User: The target is an anti-sigma regulatory factor, a Ser/Thr protein kinase from Aquamicrobium, possibly just one domain of it.

Target sequence: MTINAGLKQRFEVEPLLDSIAIIQTAIDRAAAGVLDKRRLFQLNMAVEELMTNVVRHSGTSAAVEVLIQQQPDAFHVELADQGPPFDPFSQAPKPALEAGLEERPIGGLGVHLVQKMLDKVEYRREGGRNLVTLTMNLHGSEHQA

Starting minibinder: MRYENMTKAERKKAKAELWRKILNGDEEALEEFIDTPDDDDLDKFSELRRASGGRFSLLNFIKHEYEESIQ

Backbone model:
Amino acid sequence: MTINAGLKQRFEVEPLLDSIAIIQTAIDRAAAGVLDKRRLFQLNMAVEELMTNVVRHSGTSAAVEVLIQQQPDAFHVELADQGPPFDPFSQAPKPALEAGLEERPIGGLGVHLVQKMLDKVEYRREGGRNLVTLTMNLHGSEHQA
Amino acid sequence: MRYENMTKAERKKAKAELWRKILNGDEEALEEFIDTPDDDDLDKFSELRRASGGRFSLLNFIKHEYEESIQ
Repeated sequence: MTINAGLKQRFEVEPLLDSIAIIQTAIDRAAAGVLDKRRLFQLNMAVEELMTNVVRHSGTSAAVEVLIQQQPDAFHVELADQGPPFDPFSQAPKPALEAGLEERPIGGLGVHLVQKMLDKVEYRREGGRNLVTLTMNLHGSEHQA
Repeated sequence: MRYENMTKAERKKAKAELWRKILNGDEEALEEFIDTPDDDDLDKFSELRRASGGRFSLLNFIKHEYEESIQ
């Protein structure tokens, strides 16, 4: 019997765009049977946007810590980078002024869409790290035999 | 569902227009796709992203699908 079947997974990745796939693969595995396809897609796109921001603003090769945690009523992903203070939700979208007419920035979702895709988004600065917590509320437990 | 009552040809046109708008920077079109993505698009994106080792961004997916839609 599992009353609080809390999956808790913590690992580190390099602050590189290639690390996004590592994080998203871990999320896909952890969310299997927990989030539907649409919710999982939205969470993974939020991770892509936020991790792209980390890579662009990191200024360091220090690792990014990833926490994936399932709670009875919520699924959480937290990204902790060791870069200078950077709250992606407090800044205006950057214009793509240096891009040509036919070129658009990769990962140009805008953090405003991240906030709409998720049930809760939180930023904090703690212990020399930027921490962003992404939350998806879980709709009622599945009744599985 | 966005495409629930459309013929195959109507869905192709509607998707092509959606991709075109997103690629032209229409934020409302991007929000519409992200909020209510078609399951087939989700499956395709997941397969392409996995096959590319994760370097196949959402924008690259949309560009790929648009180019396919206008052939």

How does this design sit on the target?

Expert: All structures and outcomes here come from computation, and none is measured experimentally. Binder helix 2 lays L30, F33 and I34 across a hydrophobic patch that includes target F41, L109, L113 and M117. Binder P37, L42, F45 and L58 also surround target F41, with the last two reaching target M45. Binder E31, D43, R49 and R55 form salt bridges with target K116, K37, D28 and D18, respectively. This design is the first reference, against which variants are compared until one improves on it.

User: Are binder substitutions K12N, I34L and L42I together tolerated without loss of affinity?

Expert: Yes, and predicted affinity even improves, so this becomes the reference. L34 keeps the backbone hydrogen bond to target Q42 and the contact with M117, while trading target F41 for L113. I42 still rests on target K37 and F41, and position 12 stays off the interface. Leucine may fit the patch better, but the three effects cannot be separated.

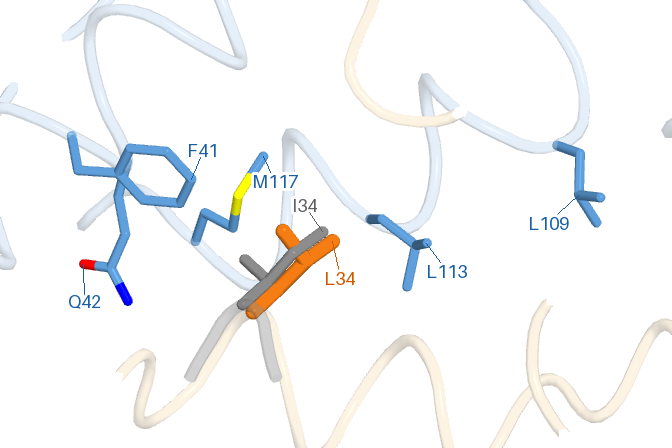
I34L near target F41, Q42, L113 and M117, with the old side chain gray, the new one orange and target residues blue. Here and below, any dashes link polar atoms that lie close in one sampled model; the discussion ignores those that don't recur across predictions.

User: What is the expected binding outcome of L34H?

Expert: Probably greatly diminished binding. Leucine lies against target L113 and M117, whereas histidine leaves the complex without a reliable pose. A polar ring plausibly suits this oily surface poorly.

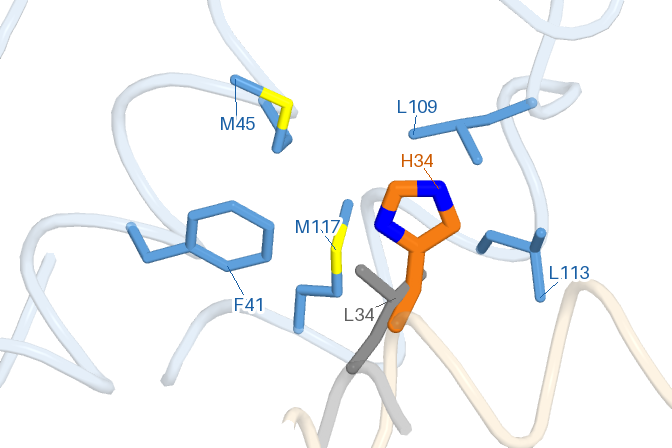
L34H beside target F41, L113 and M117.

User: True or false: compared with the reference, P37I changes binding very little.

Expert: True, as predicted, so proline stays. This loop proline touches target R38 and F41. Isoleucine keeps F41 and makes a backbone hydrogen bond to R38, but binder L34 loses its bond to target Q42, so gains and losses may cancel.

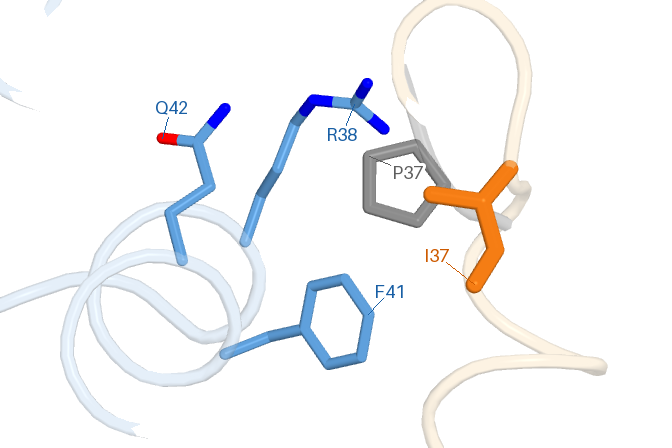
P37I with target R38, F41 and Q42.

User: Does binding get worse or better with D35N?

Expert: Most likely neither, and the reference stands. On helix 2, aspartate only grazes target R38 and Q42, and asparagine only grazes Q42, K116 and M117. Removing the charge alone seems to achieve little.

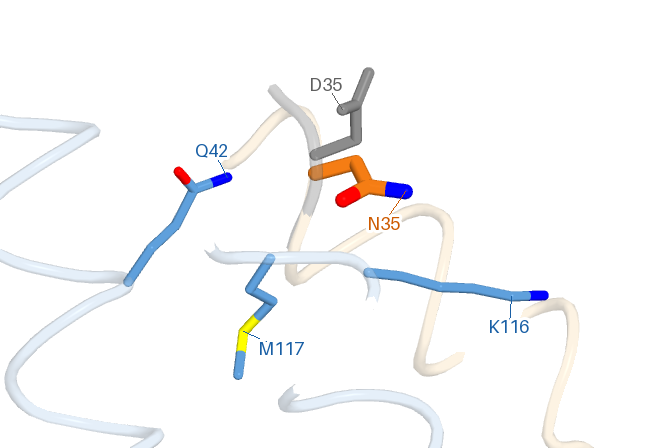
D35N near target Q42, K116 and M117.

User: Is F45V tolerated without loss of affinity?

Expert: Yes, with predicted affinity about unchanged, though it is not carried forward. In helix 3, phenylalanine covers target F41 and M45, while valine reaches only F41. The pose shifts and binder L34 picks up target F41, perhaps compensating for the missing ring.

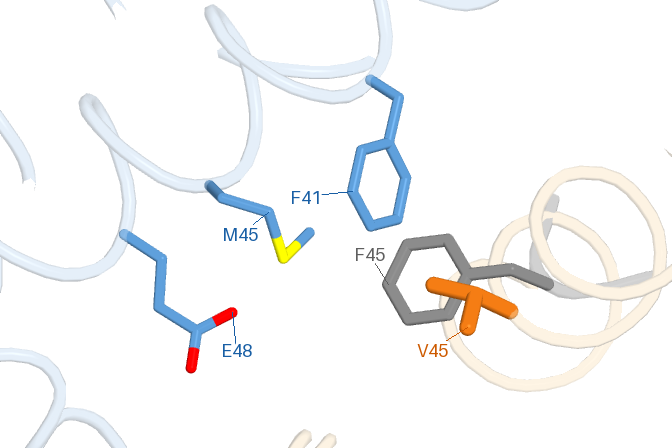
F45V facing target F41, M45 and E48.

User: What outcome is expected from F45L with L58V?

Expert: Probably diminished binding. L45 keeps target F41 but loses M45. In helix 4, V58 retains target M45 and adds L109, but lacks leucine's backbone hydrogen bond to E48, and the pose moves. Since shrinking position 45 alone is tolerated, suspicion falls on V58 or the combination.

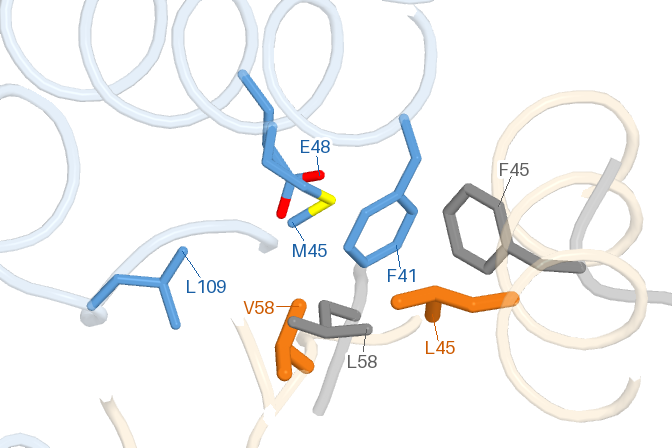
L58V and F45L with target F41, M45, E48 and L109.

User: True or false: E31N with P37F changes binding very little.

Expert: False; predicted binding deteriorates. N31 gives up the salt bridge to target K116 and the packing against L113 and K116, leaving a backbone hydrogen bond to K116. F37 contacts target R38 and F41, but the pose shifts and binder F33 leaves target F41. Either substitution could be responsible.

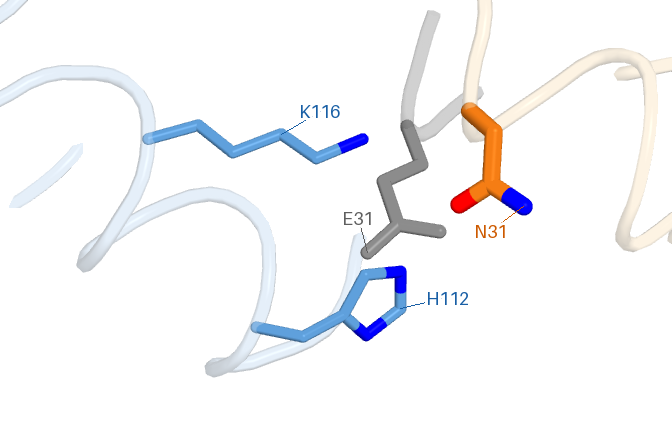
E31N near target H112 and K116, with the old binder overlaid on the new pose.

User: Is binding worse or better with P37H?

Expert: Much worse, most likely. Proline nestles against target R38 and F41, but no trustworthy pose emerges with histidine. Because isoleucine is accepted here, the trouble may be histidine's polarity or shape more than the loss of proline.

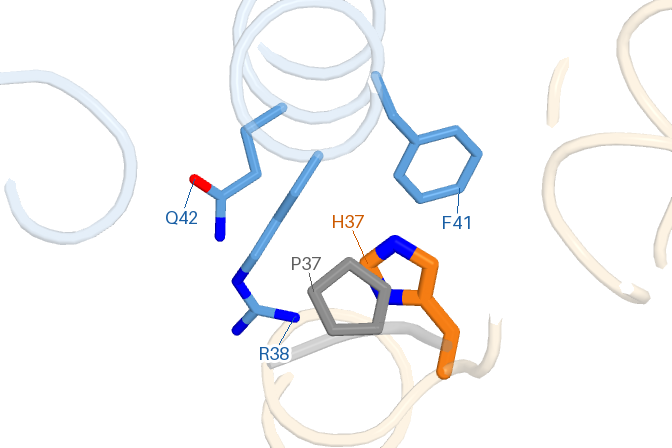
P37H beside target R38, F41 and Q42.

User: Are R2Y, P37I and R49K tolerated together?

Expert: Yes, with predicted affinity essentially unchanged, so the reference remains. Position 2 has no lasting target contact either way, and I37 again engages target R38 and F41. In helix 3, K49 exchanges arginine's hydrogen bond to target Q24 for a salt bridge with E48, suggesting that a long positive side chain has alternative partners here.

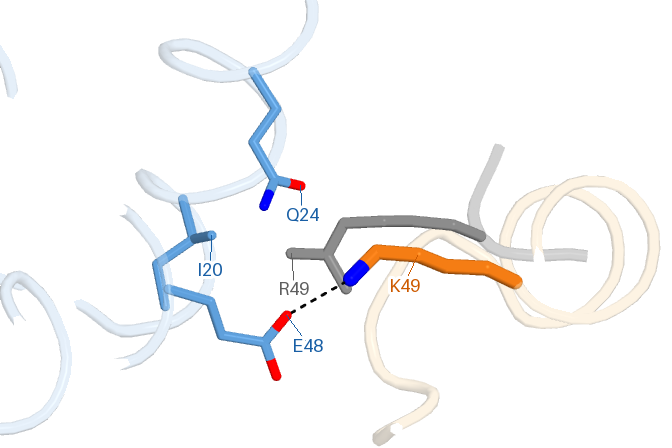
R49K among target I20, Q24 and E48.

User: What is the expected outcome of L30V, R49S and G54L?

Expert: Probably a large drop in binding. V30 still touches target L113, but S49 loses Q24 and finds no replacement. Glycine 54 skims target L17, I20 and A21, whereas leucine makes no stable contact. Serine's short reach or a loop deprived of glycine's flexibility could each contribute.

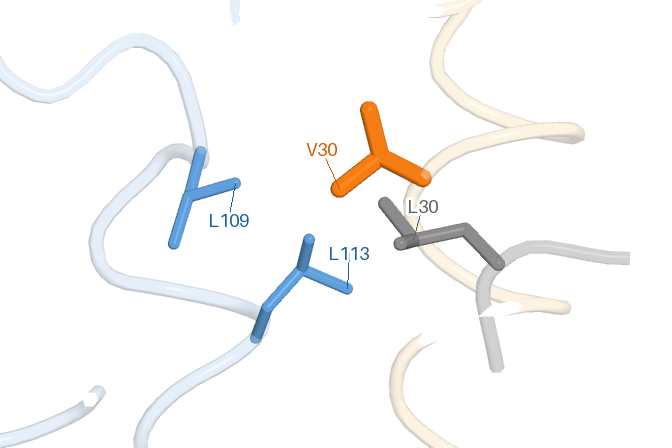
L30V next to target L109 and L113.

User: True or false: D35L changes binding very little.

Expert: False; predicted binding improves, making this the reference. Where aspartate hardly meets the target, leucine packs against target K116 and M117 and forms a backbone hydrogen bond to Q42. Asparagine brings no gain here, so the benefit probably comes from nonpolar contact with methionine and the hydrocarbon stem of lysine.

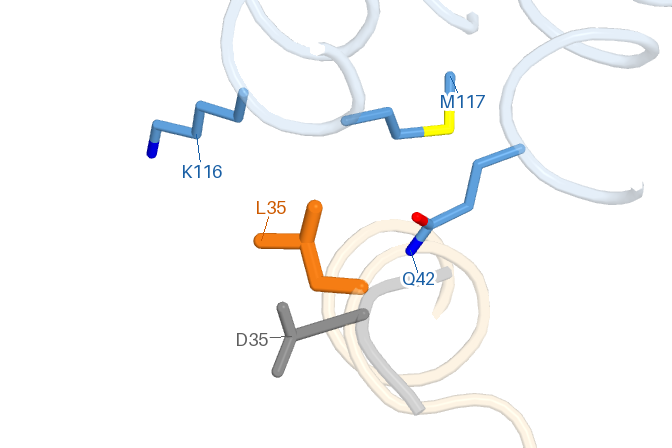
D35L with target Q42, K116 and M117.

User: Does binding get worse or better with R49S and L58A?

Expert: Far worse, most likely. S49 forfeits the packing against target Q24 and the salt bridge that arginine makes with D28 in this reference. A58 scarcely reaches target M45, and the pose shifts. Both variants containing R49S fare badly, although neither isolates it.

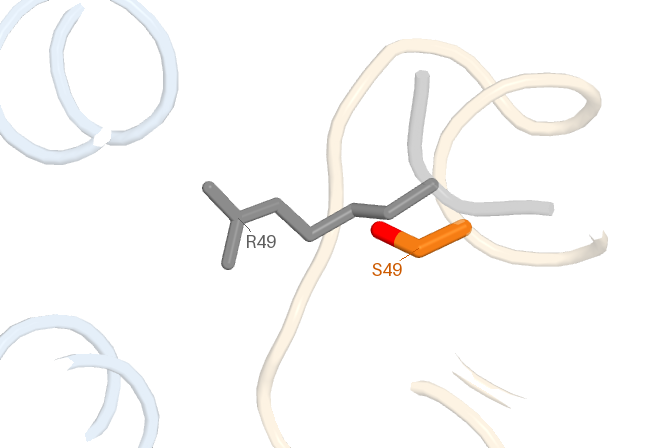
R49S, with the old binder overlaid on the new pose and no target residue near enough to draw.

User: Are I22F and L34E tolerated without loss of affinity?

Expert: No, predicted affinity falls sharply, and no dependable pose is found. I22, in helix 1, has no regular target contact in the reference, while L34 sits on target L113 and M117. A charge on that hydrophobic patch is the likelier cause, though F22 could disturb the binder's fold.

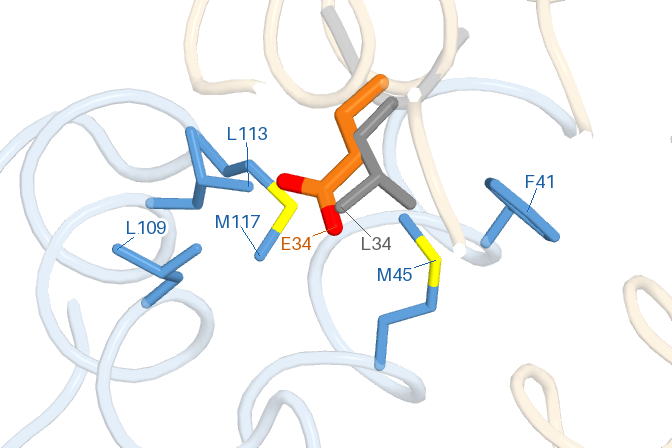
L34E facing target F41, L113 and M117.

User: What outcome is expected from F33K with D39N?

Expert: Probably much weaker binding. Phenylalanine packs against target F41, which lysine only brushes. N39, in helix 3, gains contact with target K37 but removes a negative charge near it, and binder L35 loses its bond to target Q42. Either the lost ring or the added net positive charge beside target K37 and R38 may matter.

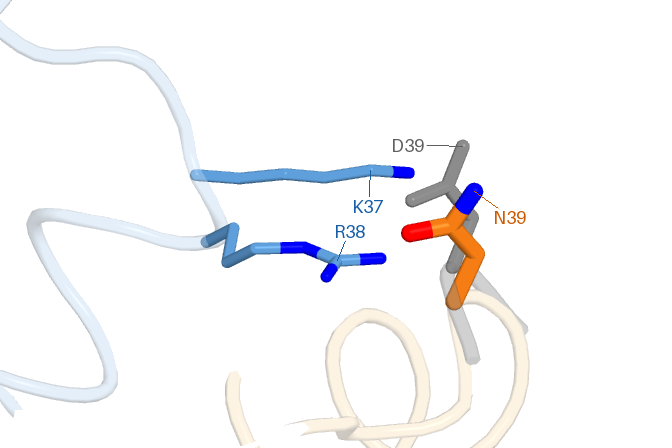
D39N near target K37 and R38.

User: True or false: E31L with F56L changes binding very little.

Expert: False; modelled binding improves, and this becomes the reference. L31 retains the packing on target L113 and K116 without the salt bridge, which is apparently dispensable. Loop residue 56 goes from no steady contact to grazing target I106. As the pose shifts, binder S57 gains target I106 and a hydrogen bond to the R104 backbone, and binder E27 bonds to target H112. Neither substitution can be credited alone.

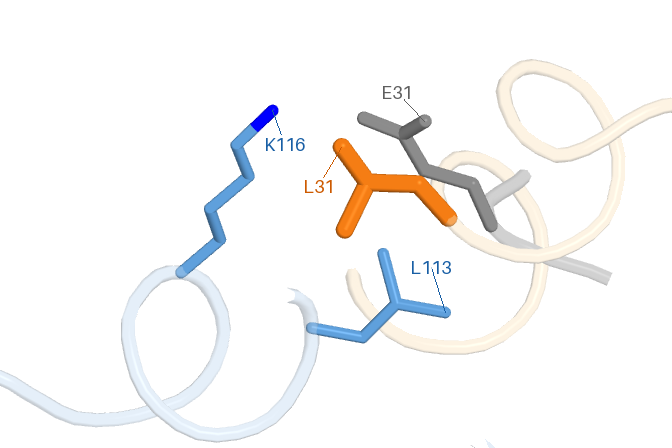
E31L against target L113 and K116.

User: Is binding worse or better with P37L and I42L?

Expert: Much worse, most likely. L37 engages target R38 and F41 much as isoleucine does, and L42 keeps K37 and F41. However, binder D39 and D43 stop packing on target K37, and L35 loses its bond to target Q42. These changes do not readily explain so large a drop, especially as the starting design has L42.

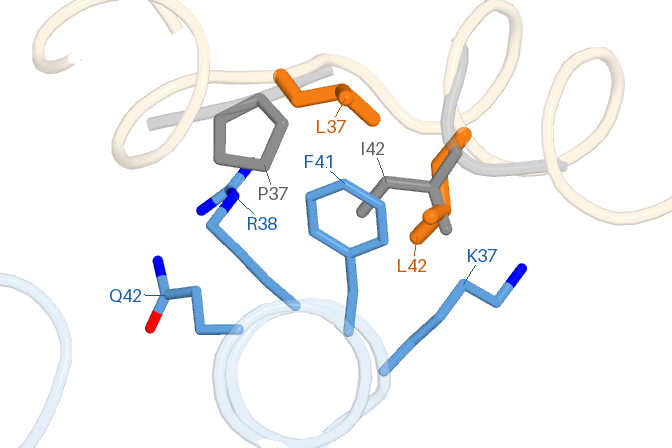
I42L and P37L with target K37, R38, F41 and Q42.

User: Are I22N, L34Y and S57W tolerated together?

Expert: No, a large loss of affinity is predicted, with no credible pose. In the reference, I22 grazes target L97, L34 covers F41, L113 and M117, and S57 holds R104 and I106. Large rings could crowd either of the latter sites, and N22 might destabilize the binder, so the cause stays open.

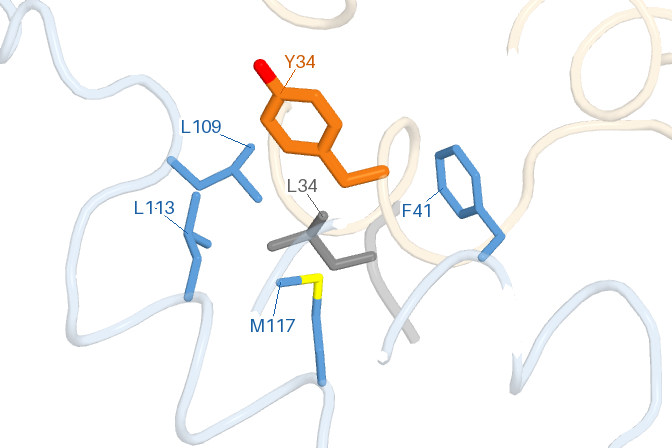
L34Y near target F41, L113 and M117.

User: What is the expected outcome of L58W?

Expert: Probably diminished binding. Leucine touches target F41 and M45. Tryptophan keeps M45, reaches L97 and L109 and bonds to the G107 backbone, but loses F41. Meanwhile, binder L31 loses target L113, L34 loses target F41, and S57 loses its bond to target R104. The bulky ring seems to gain contacts at its neighbours' expense.

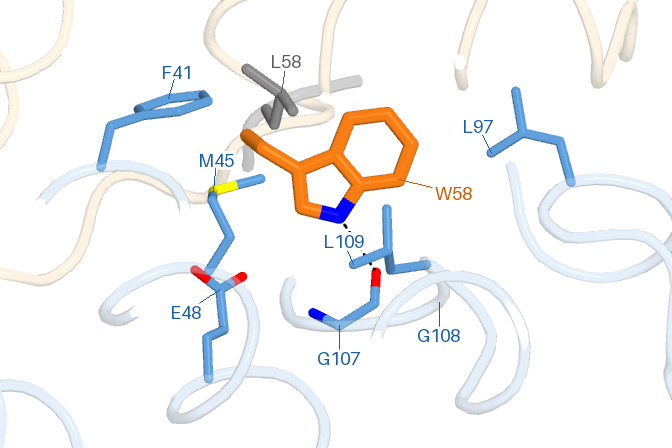
L58W among target F41, M45, L97, G107 and L109.

User: True or false: R55K changes binding very little.

Expert: True, according to the prediction, so the reference is kept. Both positive side chains only skim target I106 from this loop. Binder L30 gains target L109 while K63 loses its salt bridge to target E102, with no clear net effect.

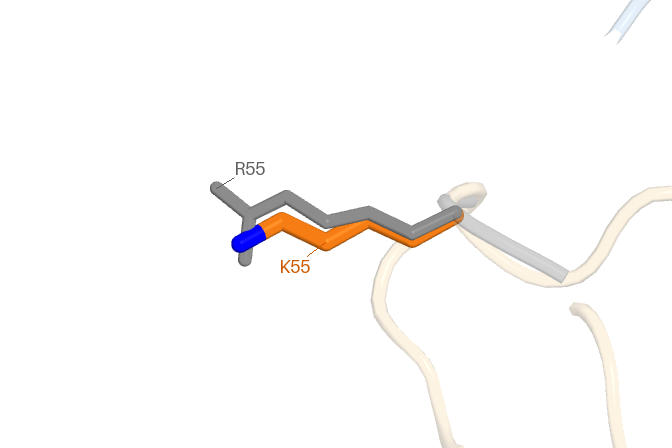
R55K, with no target residue near enough to draw.

User: Which design is best overall?

Expert: The one carrying K12N, E31L, I34L, D35L, L42I and F56L. It is predicted to bind far better than the start, with a confidently modelled interface.

Final sequence: MRYENMTKAERNKAKAELWRKILNGDEEALLEFLLTPDDDDIDKFSELRRASGGRLSLLNFIKHEYEESIQ

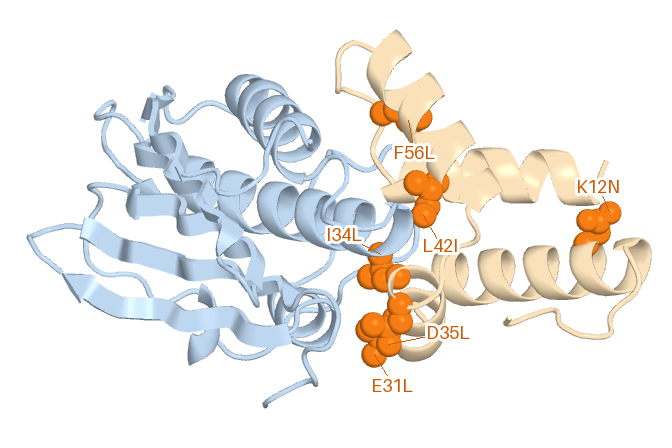
The final complex, with the target pale blue, the binder pale orange and side chains that differ from the start as orange spheres.

User: What does this target want from a binder?

Expert: The predictions favor nonpolar coverage of target F41, M45, L113 and M117. Binder leucines at 30, 31 and 34 cover L113, with L34 also reaching F41 and M117, and leucine does better than aspartate or asparagine at 35. Binder P37, I42, F45 and L58 surround target F41, although isoleucine at 37 or valine at 45 is tolerated in an earlier reference.

Around this core, they favor a long positive side chain at binder 49, near target Q24 and E48, and the best design keeps D43 paired with target K37. Its S57, L59, N60 and K63 hold the target loop that includes L97, E102, R104 and I106, though their individual contributions are untested.

The clearest things to avoid are histidine at binder 34 or 37 and tryptophan at 58. Combined variants also caution against glutamate or tyrosine at 34, lysine at 33, leucine or phenylalanine at 37, serine at 49 and small side chains at 58.